# Mutational analysis of a minibinder against a Micromonospora DUF1876 protein

The binder covered an exposed β-strand of the target, a DUF1876 domain-containing protein from Micromonospora, together with the loop beside it. The starting design was a 94-residue minibinder. All structures and binding outcomes described here came from computation, and none was measured.

Target sequence: MGKTWGVAVEYQGVPVEYPEDGSIDERVELASMTVDGESKTRITASVAAETEEQAREIGAAGIAELARSLRLPAEPVRVLVTD

Starting design: MKLEELKFEDGEYIVEFKADGKPLGPLTIRFIRDKDGYLNIATRVKTLEAMKEAQEVLKEIAEYAKSQGERPRVFVFLGKSEESWKKELEEIIQ

Modelled complex:
Amino acid sequence: MGKTWGVAVEYQGVPVEYPEDGSIDERVELASMTVDGESKTRITASVAAETEEQAREIGAAGIAELARSLRLPAEPVRVLVTD
Amino acid sequence: MKLEELKFEDGEYIVEFKADGKPLGPLTIRFIRDKDGYLNIATRVKTLEAMKEAQEVLKEIAEYAKSQGERPRVFVFLGKSEESWKKELEEIIQ
């Protein structure tokens, strides 16, 4: 039986394309910040997993798929896992 | 709402937005001044479509604020919880 983890992945830039239906998973949140002409986007997901490492792998993979659909850069700036 | 009507005082302001003739509002925009001298301009939206429009609108507000001598920092949040976006904003600012 696993735990619920918070997995956040941070990218340079802001979403460029948006899915036509406009829906997102209820467990996903996005936050974009722009300052002095620089932008970053953080995508956060709740992930059920037994370990932090497993949560990071599951969460990062799912977030990367969403980030790709939004045309964010493939390489994240930061990945965070919280309990 | 016209940009020149904005006063950039701390608080929440409700505006009506439209995209392609379709209303997106009301949209609540928060202005929060912090100790580092930023005018933080933040909003929350419920859909990715609204996020696209909100980013464009807040960019215009930020450009106007900068022309008026402010140092703007723009935030757009997408999520289901009113509490979660306020919590995240507080964590980022301070």

Binder residues Val74, Val76 and Leu78, in the fifth strand, formed backbone hydrogen bonds with target Thr34, Ser32 and Leu30, respectively. The binder's first helix lay against the target loop around Tyr18. Each candidate was built on, and compared with, the best design so far, termed the working design.

## Q55R+L78F

Q55R+L78F seemed to hurt predicted binding severely. In the binder's first helix, Gln55 had hydrogen-bonded to target Tyr18 and Ser32. Arginine kept the Tyr18 bond and reached Val14, but lost Ser32. Binder Phe78 preserved its strand pairing and added target Ile24. Further along, contacts with target Met33, Val35 and Asp36 were lost, suggesting that one or both larger side chains unsettled the fit.

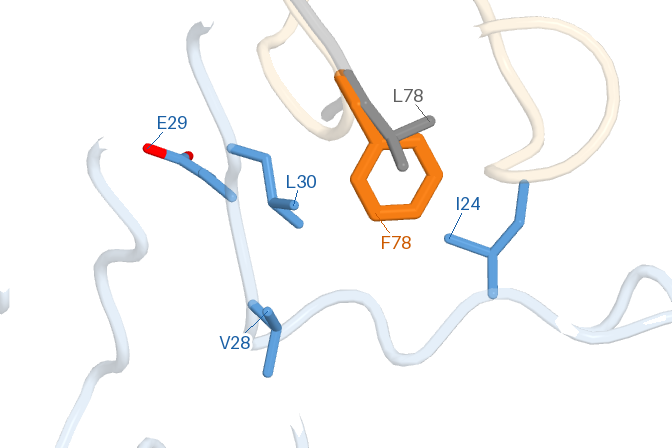
L78F beside target Ile24, Val28, Glu29 and Leu30, with the old side chain gray, the new one orange and target residues blue. Each close-up shows one of several predicted models, with close polar atoms joined by dashes; some don't hold up in repeat predictions, and the text doesn't count them.

## L48F+E49R

L48F+E49R was expected to raise affinity for the target. Binder Leu48, in the first helix, had packed against target Tyr18, Pro19, Gly22 and Ile24. Phenylalanine gave up Gly22 but reached Leu30 and Leu70, plausibly filling this hydrophobic pocket more completely. Neither residue at binder position 49 made a steady target contact, so the ring was the likelier cause, although it was not tested alone. Both mutations entered the working design.

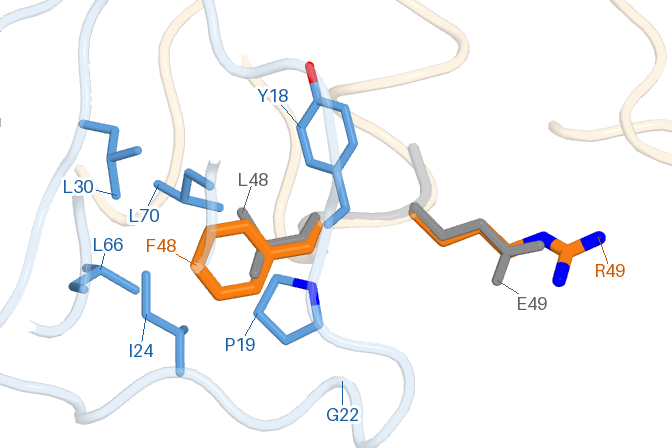
L48F+E49R with target Tyr18, Pro19, Ile24, Leu30 and Leu70.

## F48M+K52P

Carrying F48M+K52P, the binder was predicted to attach much less firmly. Binder Met48 lost target Ile24 and Leu30. Pro52 still touched target Tyr18, as lysine had, but proline lacks the amide hydrogen that a helix needs. Poorer packing and helix strain could both have contributed.

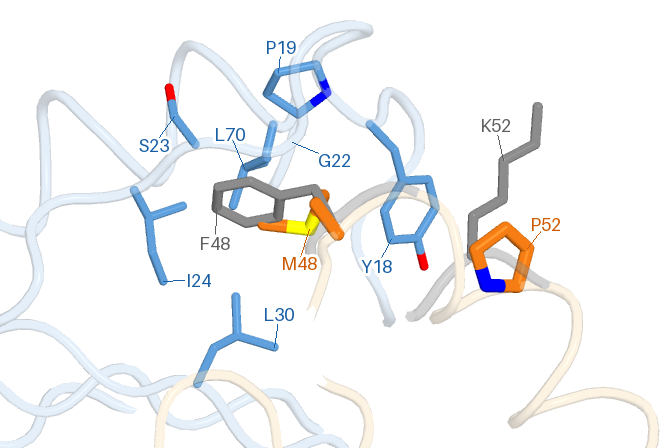
F48M+K52P near target Tyr18, Pro19, Ile24, Leu30 and Leu70.

## Q55M

When Q55M was introduced, modelled binding weakened sharply. Binder Gln55 had hydrogen-bonded to target Ser32, whereas methionine only grazed Ser32 and Thr34. Binder Arg73 also lost target Met33. This single mutation suggested that the site needed a polar partner for the serine, which a nonpolar chain of similar length could not supply.

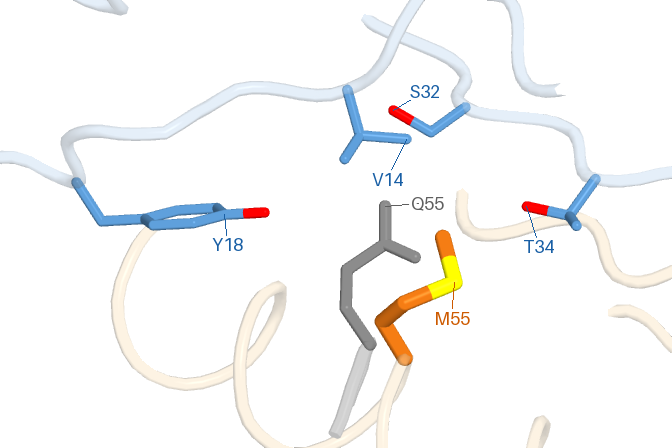
Q55M with target Val14, Tyr18, Ser32 and Thr34.

## F48L+V74I

F48L+V74I appeared to impair predicted binding. Binder Leu48 gained packing and a backbone hydrogen bond with target Gly22, but no longer reached Leu30. In the binder strand, Ile74 kept its backbone bond to target Thr34 and added packing there. These gains apparently did not make up for the missing ring.

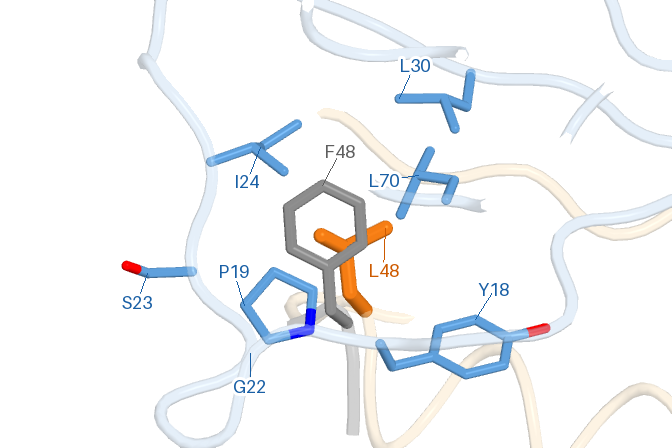
F48L among target Tyr18, Pro19, Gly22, Ile24, Leu30 and Leu70.

## Q55N+G79H

Q55N+G79H was expected to lower affinity. Asparagine retained an amide at binder position 55 but, being one carbon shorter, lost the bond to target Ser32. His79, in the loop after the binder strand, packed on target Glu26 and Glu29 and bonded to the Val28 backbone, where glycine had made little contact. Packing by binder Arg73 and Leu78 diminished, and the effect of the histidine itself remained unresolved.

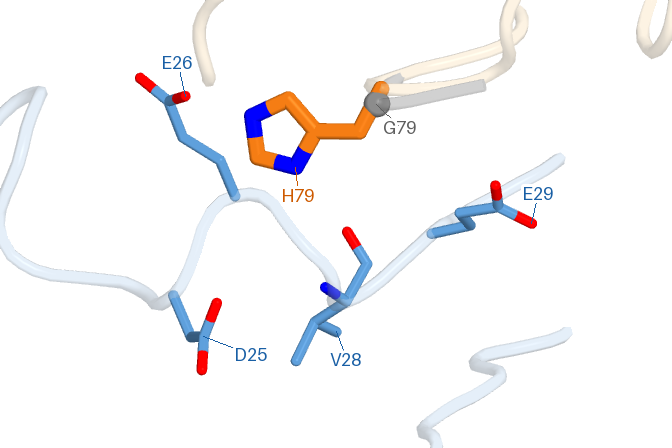
G79H beside target Asp25, Glu26, Val28 and Glu29.

## V74K+F75V

With V74K+F75V, the binder was predicted to hold far less firmly. Its pose shifted: the backbone at binder position 74 paired with target Asp36 instead of Thr34, with lysine adding a salt bridge, and position 75 moved from target Met33 to Val35. Binder Phe48 lost target Ile24 and Leu30. The strand seemed to have slipped out of register, at a cost that new salt bridges did not offset.

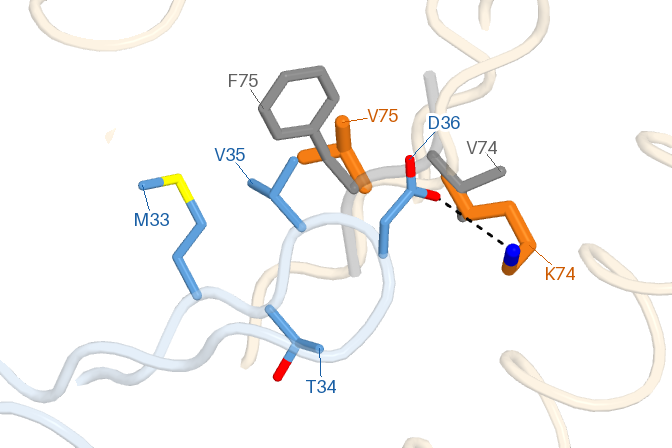
V74K+F75V along target Met33 to Asp36, with the old binder superposed on the new pose.

## K46G+S84A

Introducing K46G+S84A weakened computed binding. Binder Lys46, in the loop before the first helix, had only brushed target Ile24, and glycine made no steady contact. Position 84, in the second helix, stayed clear of the target. Binder Phe48 even gained contacts with target Gly22, so the interface offered no clear explanation; greater loop flexibility was one possibility.

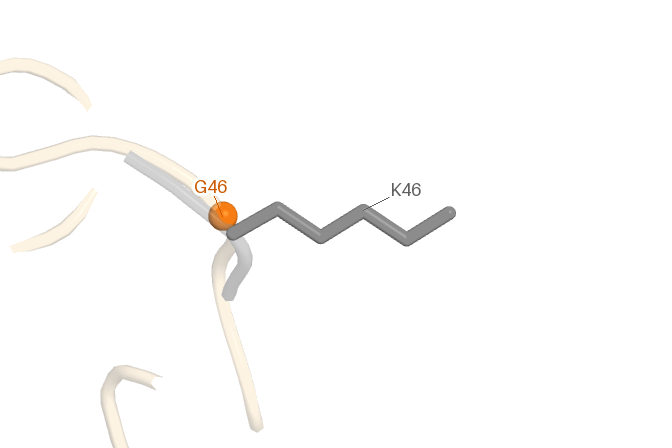
K46G, with no target residue near enough to be drawn.

## F48L+R73E

F48L+R73E seemed to do considerable harm to predicted binding. Binder Leu48 lost target Ile24 and Leu30. In the binder strand, Arg73 had covered target Met33 and Val35, but the shorter glutamate touched only Val35, which binder Tyr38 no longer reached. Placing a negative charge on this acidic target may have compounded the loss of packing.

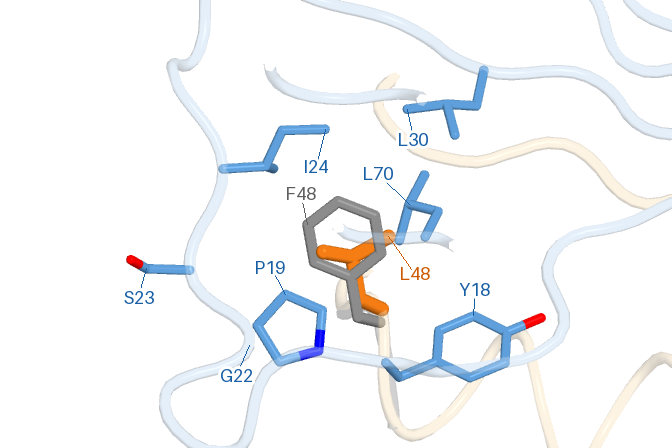
F48L with target Tyr18, Pro19, Gly22, Ile24, Leu30 and Leu70.

## K52H+F77L

K52H+F77L was expected to reduce affinity. Binder His52 still packed on target Tyr18, and Leu77, in the strand, still packed on target Ala31. The unchanged partners left the result unexplained, though leucine may have covered the small alanine less fully than a ring.

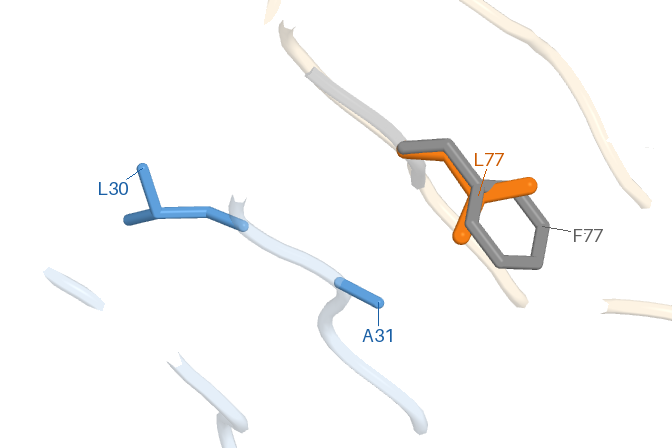
F77L next to target Leu30 and Ala31.

## F48E+K80Y

Carrying F48E+K80Y, the binder was modelled as attaching much more loosely, and in a different pose. Binder Glu48 left the hydrophobic pocket and only skimmed target Pro15, Val16 and Tyr18, consistent with the cost of burying a charge. In the loop after the binder strand, Tyr80 packed on target Ala31, replacing the lysine's salt bridge with Glu29.

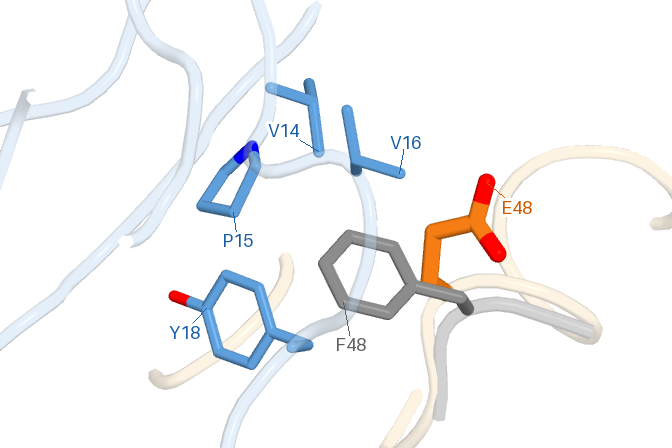
F48E near target Val14, Pro15, Val16 and Tyr18, with the old binder superposed on the new pose.

## K46I+F48L

Once K46I+F48L was introduced, predicted binding fell steeply. Binder Ile46 made no steady contact, and Leu48 lost target Pro19, Ile24 and Leu30. The pose shifted, breaking the salt bridge from binder Lys80 to target Glu29. As with the earlier glycine, replacing Lys46 may have disturbed the approach to the helix, though neither mutation was tested alone.

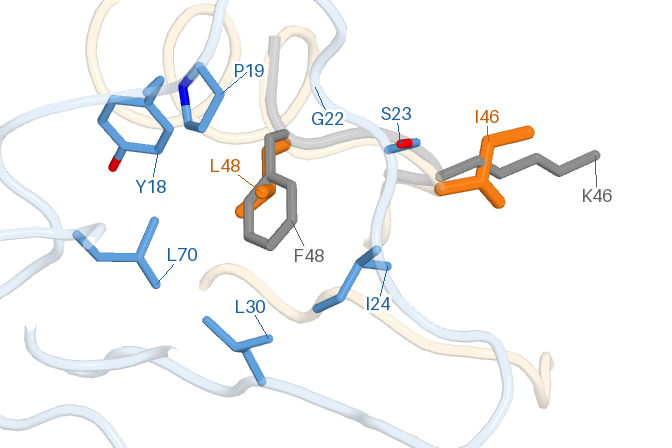
K46I+F48L near target Tyr18, Pro19, Gly22, Ile24, Leu30 and Leu70.

## F48L+L78I

F48L+L78I appeared detrimental to predicted binding. Binder Phe48 and Leu78 had both packed on target Ile24 and Leu30. Leu48 reached neither, and the β-branched Ile78 kept only Ile24, along with its backbone bond. The loss of Leu30 packing from both helix and strand was a plausible cause.

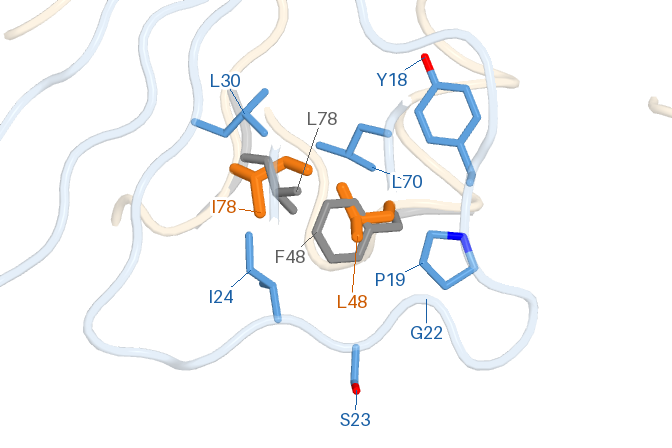
F48L+L78I around target Tyr18, Ile24, Leu30 and Leu70.

## K80A

K80A was expected to leave affinity about the same. Alanine in this binder loop still touched target Glu29 but could not form a salt bridge, while binder Thr47 and Phe48 gained contacts around target Gly22 and Ser23. The ion pair therefore seemed dispensable, as exposed ones often are. The working design was kept unchanged.

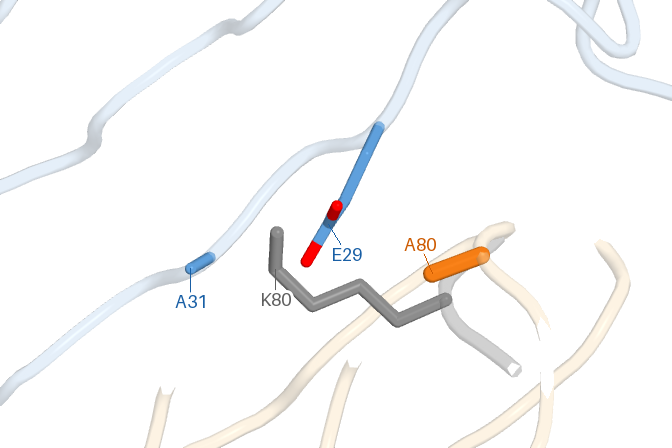
K80A beside target Glu29 and Ala31.

## L58S

With L58S, the binder was predicted to attach more firmly. Neither residue at this position in its first helix had steady contact with the target. The only new contact was between binder Thr47 and target Gly22, so the benefit was presumably indirect, perhaps a small adjustment of the helix. L58S was carried forward.

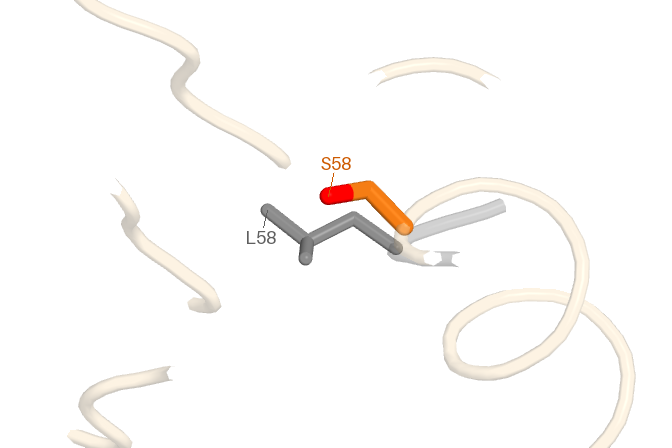
L58S, with no target residue within drawing range.

## D10P+K80Q

When D10P+K80Q was introduced, modelled binding improved. Binder Gln80 still packed on target Glu29, but exchanged the salt bridge for a hydrogen bond to the Leu30 backbone, possibly securing the end of the strand pairing. Pro10 made no steady target contact, though it may have stiffened its binder loop. The two contributions could not be separated, and both mutations joined the working design.

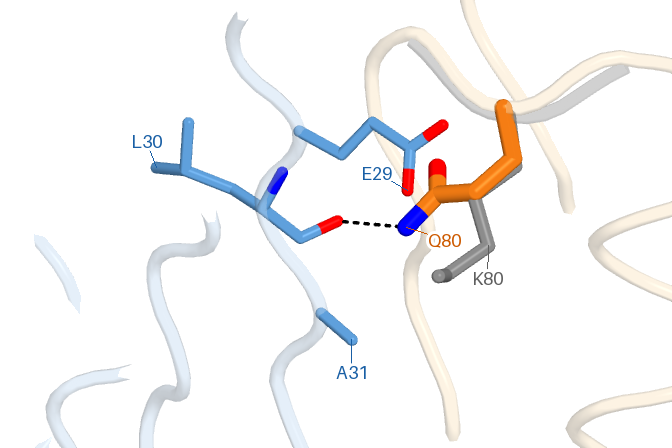
K80Q with target Glu29, Leu30 and Ala31.

## T47K

T47K seemed to damage predicted binding badly. Binder Thr47, just before the first helix, had packed on target Gly22, whereas lysine made no steady contact. Neighbouring Phe48 also lost its packing and backbone bond with Gly22. Threonine often caps helices, and it may have held this helix end against the target loop in a way lysine could not.

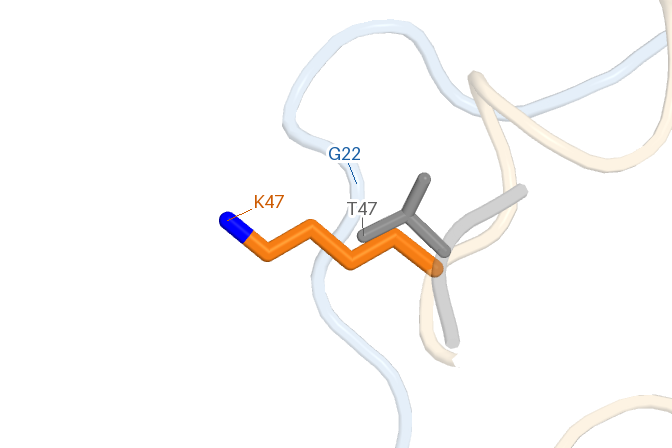
T47K near target Gly22.

## Q55L+L78V

Q55L+L78V was expected to lower affinity greatly. Binder Leu55 could not hydrogen-bond to target Ser32, and the shorter Val78 kept its backbone bond but lost packing on target Ile24 and Leu30. Binder Arg71 and Gln80, flanking the strand, also lost their target contacts, suggesting that the whole pairing had loosened.

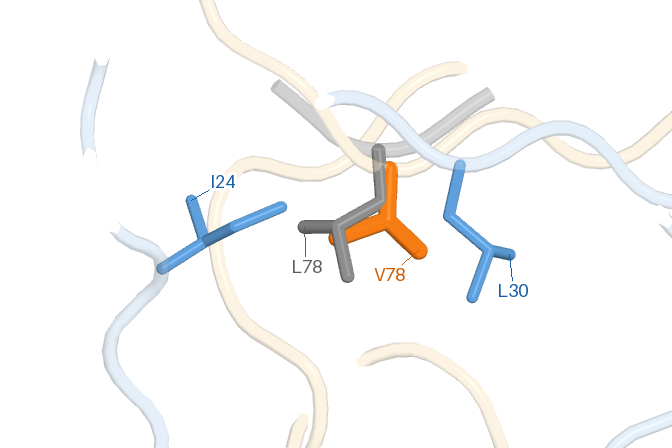
L78V with target Ile24 and Leu30.

## The resulting design

The best design combined D10P+L48F+E49R+L58S+K80Q. It was predicted to bind far better than the starting design, and its interface was modelled with confidence.

Final design: MKLEELKFEPGEYIVEFKADGKPLGPLTIRFIRDKDGYLNIATRVKTFRAMKEAQEVSKEIAEYAKSQGERPRVFVFLGQSEESWKKELEEIIQ

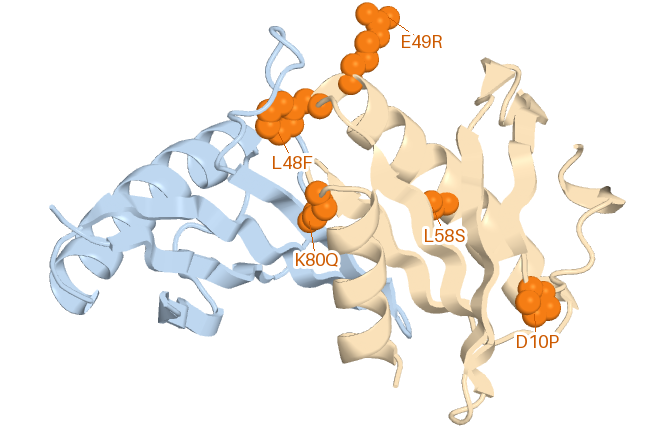
The final complex, with the target pale blue, the binder pale orange and the mutated side chains shown as orange spheres.

## What the target wanted from a binder

The predictions favored a binder strand paired in register with target Leu30, Ser32 and Thr34. Along it, the preferred design kept Arg73 and Phe75 over target Met33, Phe77 over Ala31, and Leu78 against Ile24 and Leu30, although these positions were only varied alongside others.

On the helix side, they favored an aromatic ring at binder position 48, spanning the pocket of target Tyr18, Pro19, Ile24, Leu30 and Leu70. Position 55 called for glutamine, with the reach and polarity to bond to target Ser32, and position 47 for a compact threonine against target Gly22. Binder position 80 needed no positive charge, and the best design had a glutamine there bonded to the target backbone. Serine was preferred to leucine at position 58, away from the interface.

The changes to avoid, on these predictions, were smaller or charged residues at binder position 48, any replacement at 55 that lost the Ser32 bond, lysine at 47, and mutations that displaced the strand or uncovered target Leu30.